# Mutations in an antibody Fv modelled against a Kocuria YlxR domain-containing protein

The target, a YlxR domain-containing protein from Kocuria: MSADSRRTCIGCRTTEHPDQLVRVVTEPTDSGLRAVVDRDGRLGGRGAWLHPSHECLDSALRRRAFRRAFRAVVDTEAVAPALDALLSTGAAPATGRTSADHSRPRTAARAVRPDR

The starting Fv, numbered sequentially along its heavy (H:) and light (L:) chains: VH: EVQLVESGGGLVQPGGSLRLSCAASGFSFSIYSMNWVRQAPGKGLEWVGEIKSIDADYTTHYAESVKGRFTISRDDSKNSLYLQMNSLKTEDTAVYYCARADVIVLRRGGVIIMFDPWGQGTTVTVSS VL: DIVMTQTPLSLSVTPGQPASISCKSSQSLLDSYGYTLLNWVLQKPGQSPQRLIYEVSKRFSGVPDRFSGSGSGTDFTLKISRVEAEDVGVYYCMQGRIPRTFGQGTKLEIK

All structures and binding effects described here were predicted by computation, not measured in experiments.

## H:Asp57→Leu

In CDR-H2, H:Asp57 formed salt bridges with target Arg64 and Arg67 and rested against Val73. With leucine there, the binder was predicted to bind about as before, and the starting design remained the running best.

Leucine kept only the Val73 contact, and the pose shifted. Nonpolar packing may have made up for the lost charge pairs.

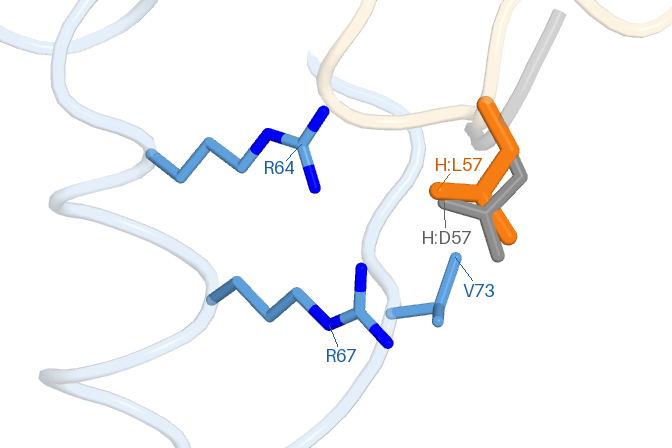
H:Asp57→Leu beside target Arg64, Arg67 and Val73, with the old side chain gray, the new one orange and target residues blue. These views use one predicted model apiece and draw its polar contacts as dashes; a bond that most other predictions lack is treated as absent in the text.

## H:Val105→Asp

H:Val105, in CDR-H3, lay against target Ala78. Predicted binding was impaired in the aspartate mutant, which was set aside.

No reliable pose emerged, so its contacts were unknown. A carboxylate would probably gain little from an alanine methyl group in return for shedding water.

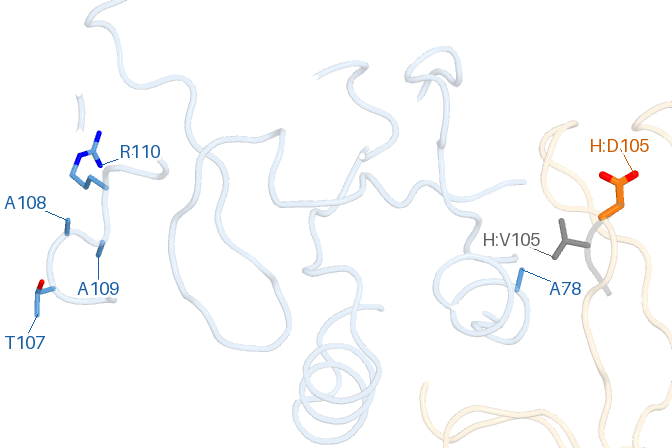
H:Val105→Asp with target Ala78 and the stretch from Thr107 to Arg110.

## H:Ile113→Tyr

H:Ile113, also in CDR-H3, only grazed target Glu77. Tyrosine here strongly favored predicted binding, and this mutant became the running best.

The tyrosine lay against target Glu77 and hydrogen-bonded to both Glu77 and Arg34. As the pose shifted, H:Tyr32 met target Ala80 and the H:Gly110 backbone bonded to target Glu27. One like-charge pairing disappeared (H:Arg107 with target Arg39) and another appeared (H:Glu50 with target Glu77). The longer, hydroxyl-tipped side chain likely reached polar partners that isoleucine could not engage.

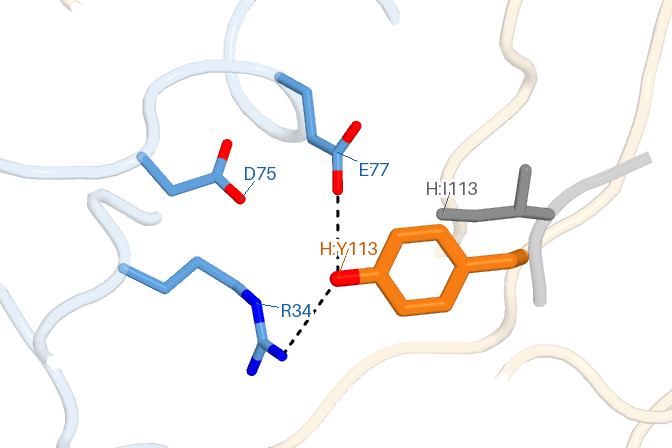
H:Ile113→Tyr with target Arg34, Asp75 and Glu77.

## H:Gly109→Thr

H:Gly109 of CDR-H3 made faint contact with target Glu27. Relative to the running best, the threonine mutant was predicted to bind worse and was dropped.

Threonine merely brushed target Glu27 and Arg34. The pose moved, breaking the hydrogen bonds from the H:Gly110 backbone to Glu27 and from H:Tyr113 to Arg34. The loop may have needed glycine's flexibility, which a β-branched residue restricts.

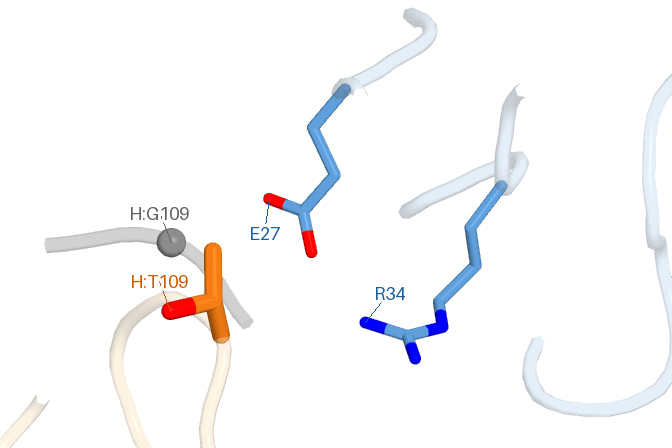
H:Gly109→Thr with target Glu27 and Arg34.

## H:Asp55→Phe

In CDR-H2, H:Asp55 nestled against target Leu61, Arg64 and Phe66, and its backbone hydrogen-bonded to Arg67. Carrying phenylalanine, the binder was expected to bind far less readily, so aspartate stayed.

The Fv adopted a different pose, with the new residue against target Leu61 and Glu77 and its backbone bonded to Thr76. The ring was probably too bulky for the original site.

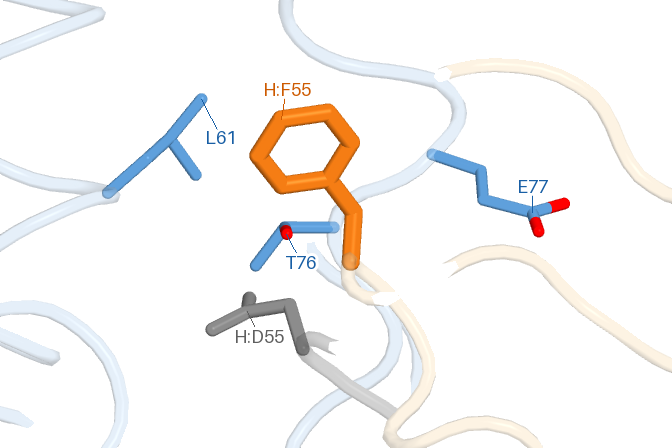
H:Asp55→Phe with target Leu61, Thr76 and Glu77, the old binder superimposed on the new pose.

## H:Ala56→Asp

The next CDR-H2 residue, H:Ala56, scarcely reached target Val74. In modelled binding, the aspartate mutant was severely impaired and went no further.

It could not be placed on the target with confidence. Repulsion from nearby target Asp75 and Glu77 was a plausible cause, especially as the mutation put three aspartates in a row on the loop.

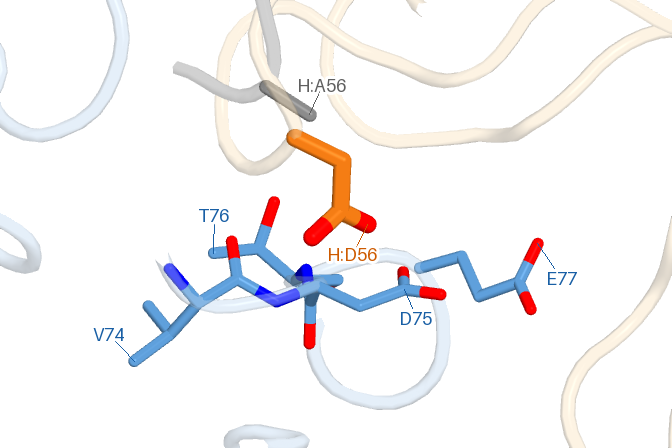
H:Ala56→Asp superimposed on the earlier pose, with target Val74, Asp75, Thr76 and Glu77.

## H:Val103→Arg

H:Val103, in CDR-H3, sat against target Glu77 and Ala78. Arginine at this position strongly disfavored predicted binding and was not kept.

The mutant had no dependable pose. Although arginine could in principle pair with Glu77, its long, charged side chain may have been hard to accommodate against the small, nonpolar Ala78.

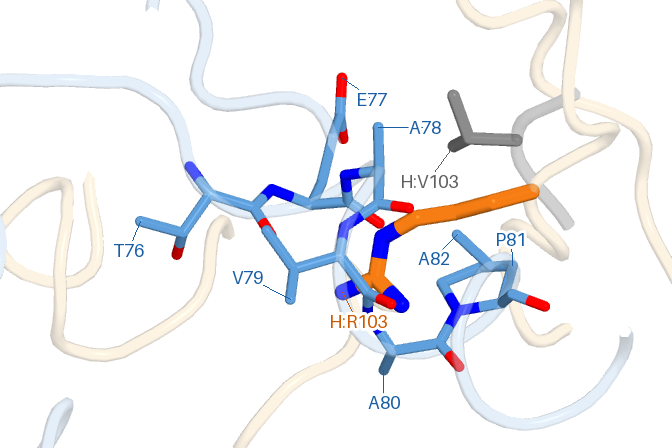
H:Val103→Arg superimposed on the earlier pose, with target Thr76 through Ala82.

## H:Asp57→Gly

H:Asp57 still paired with target Arg64 and Arg67. Compared with the running best, the glycine mutant was computed to bind worse, and aspartate was retained.

Glycine only skimmed target Val73. The shifted pose added contacts with target Asp75, Glu77 and Pro81, but CDR-H1 lost contacts with target His54, Leu57 and Asp58. Since leucine had been tolerated in the starting design, the cost probably came from losing side-chain bulk or loosening the backbone more than from losing charge.

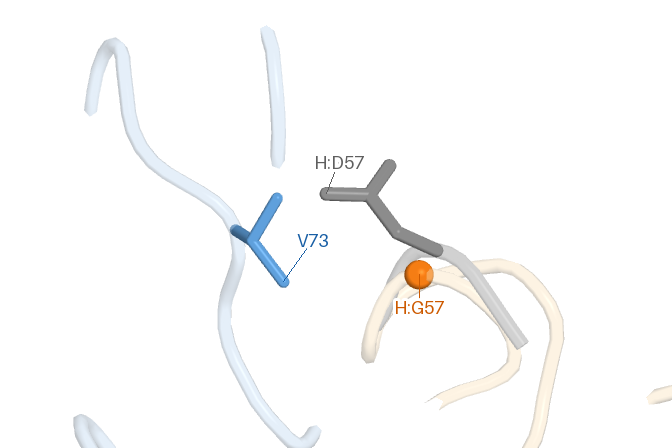
H:Asp57→Gly with target Val73, the old binder superimposed on the new pose.

## H:Ser53→Leu

H:Ser53 of CDR-H2 hydrogen-bonded to target Thr76. With leucine, the binder was predicted to bind more readily, and the mutation joined H:Tyr113 in the running best.

Leucine pressed against target Thr76 and Glu77, while H:Ser33 and H:Lys52 also gained packing against Glu77. The closer fit apparently outweighed the loss of two hydrogen bonds, the serine's own and that from H:Tyr113 to target Arg34.

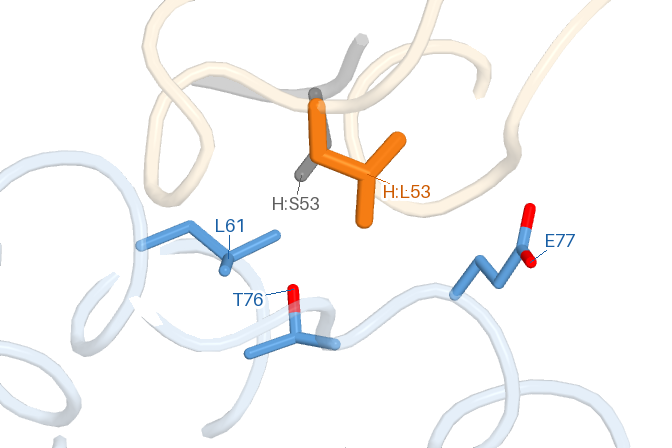
H:Ser53→Leu with target Leu61, Thr76 and Glu77.

## H:Met114→Thr

H:Met114, in CDR-H3, had no persistent contact with the target. Predicted binding was essentially unchanged in the threonine mutant, so methionine stayed.

Threonine found no partner either. A shift in pose brought H:Arg107 into a salt bridge with target Asp40 but also near target Arg42, and the attraction and repulsion may have cancelled.

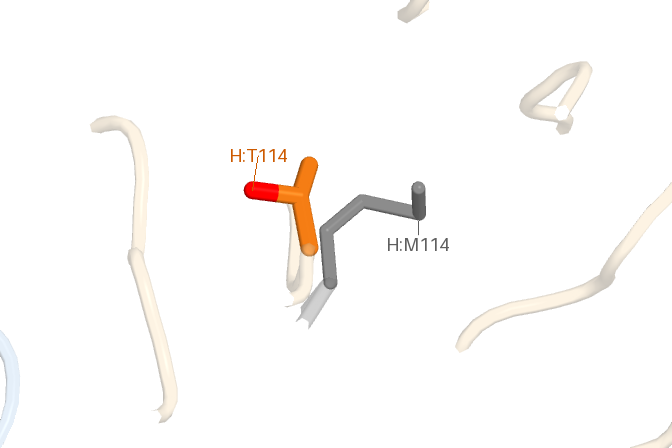
H:Met114→Thr, with no target residue close enough to draw.

## H:Lys52→Asn

H:Lys52, in CDR-H2, lay against target Asp75 and Glu77 and formed salt bridges with both. Asparagine here heavily disfavored modelled binding and was rejected.

The Fv docked differently, with asparagine touching target Ser31 and bonding to the backbone of Thr29, Asp30 and Gly32. A short, neutral amide presumably could not replace the positive charge that had anchored the loop to two carboxylates.

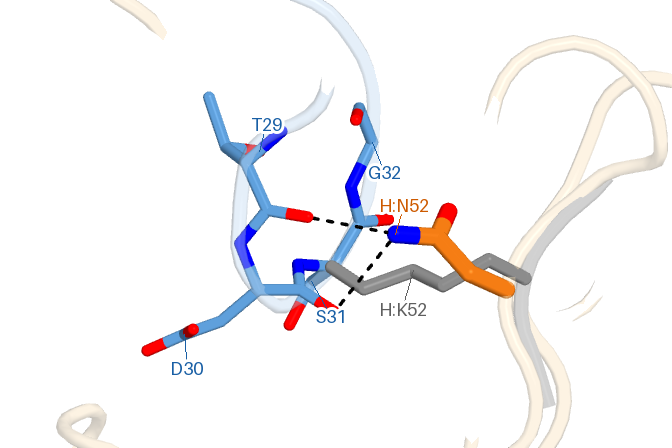
H:Lys52→Asn with target Thr29 through Gly32, the old binder superimposed on the new pose.

## H:Ser28→Thr

In CDR-H1, H:Ser28 touched target His54. Relative to the running best, the threonine mutant was predicted to bind better, and it took over that place.

Threonine leaned on target Asp58 instead, one helical turn along. Its extra methyl group may have fitted the helix surface better, though this small change in contacts did not fully explain the gain.

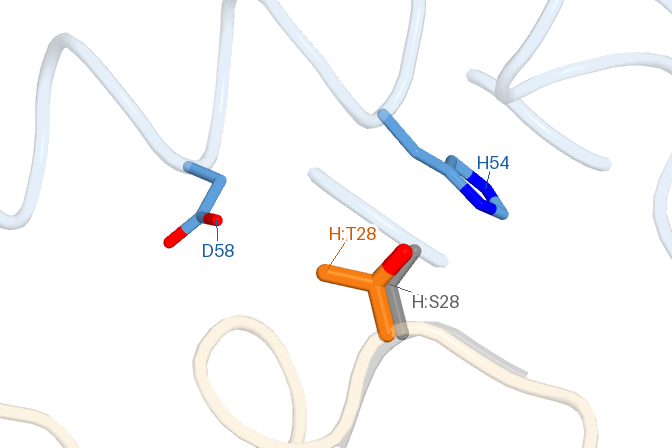
H:Ser28→Thr with target His54 and Asp58.

## L:Asp31→Asn

L:Asp31, in CDR-L1, did not consistently touch the target. With asparagine, the binder was expected to bind much as before, and the mutation was not carried forward.

The pose shifted, but asparagine likewise made no lasting contact, suggesting that this charge mattered little.

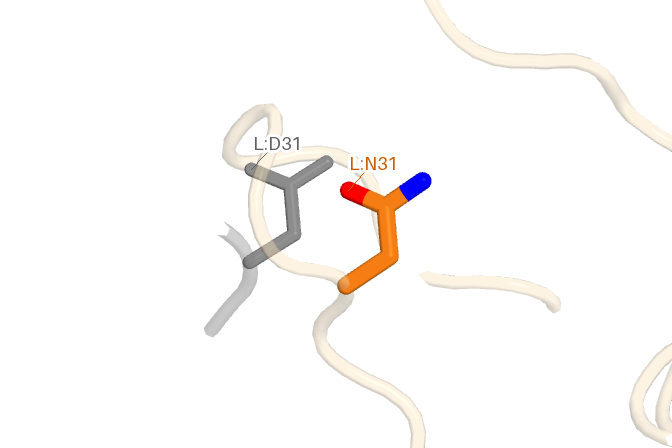
L:Asp31→Asn, with no target residue near enough to show.

## H:Val103→Tyr

H:Val103 still rested on target Glu77 and Ala78. In computed binding, the tyrosine mutant was about unchanged, so valine remained.

Tyrosine packed against target Glu77 and hydrogen-bonded to it, while H:Tyr113 lost its own bond there. In the shifted pose, H:Thr28 moved from target Asp58 to His54, H:Leu53 reached target Leu61, and H:Asp57 lost its salt bridge to target Arg67. Gains and losses seemed to balance. Tolerance of this large ring suggested that size alone had not been arginine's problem.

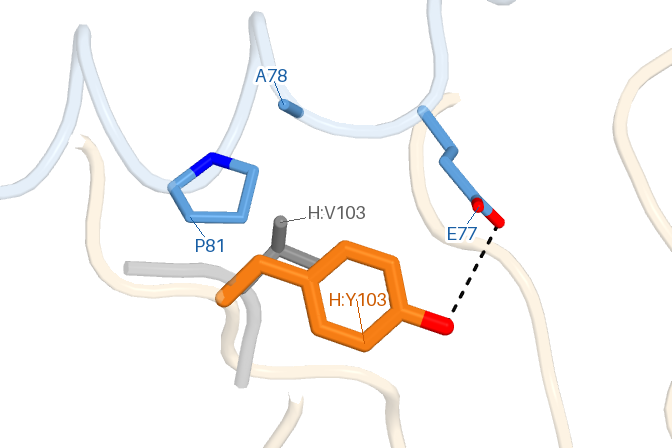
H:Val103→Tyr with target Glu77, Ala78 and Pro81, the old binder superimposed on the new pose.

## H:Ser28→Thr/H:Ser53→Leu/H:Ile113→Tyr

The best design overall carried these three mutations and was predicted to bind far better than the start, with a confidently modelled interface.

Its sequence: VH: EVQLVESGGGLVQPGGSLRLSCAASGFTFSIYSMNWVRQAPGKGLEWVGEIKLIDADYTTHYAESVKGRFTISRDDSKNSLYLQMNSLKTEDTAVYYCARADVIVLRRGGVIYMFDPWGQGTTVTVSS VL: DIVMTQTPLSLSVTPGQPASISCKSSQSLLDSYGYTLLNWVLQKPGQSPQRLIYEVSKRFSGVPDRFSGSGSGTDFTLKISRVEAEDVGVYYCMQGRIPRTFGQGTKLEIK

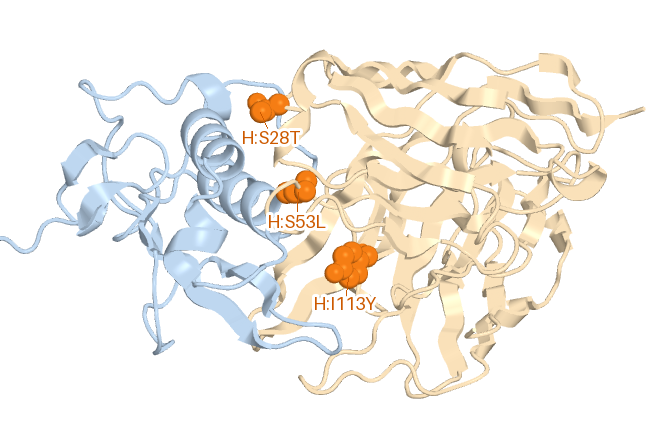
The whole final complex, with the target pale blue, the binder pale orange and the side chains that differ from the start as orange spheres.

The predictions favored a heavy chain that surrounded target Glu77 with a positive charge at H:52, a hydrogen-bonding aromatic at H:113 and nonpolar packing at H:53. H:Ser33 added a hydrogen bond, and an uncharged valine or tyrosine suited H:103. In CDR-H1, threonine was preferred at H:28 beside target Asp58, while H:Ile31 covered target Leu57 and Leu61. H:57 appeared to need a side chain, either aspartate for target Arg64 and Arg67 or leucine for Val73.

The predictions disfavored losing the lysine at H:52, introducing aspartate at H:56 or H:105, and placing arginine at H:103. They also favored keeping a bulky ring out of H:55 and leaving the flexible glycine at H:109.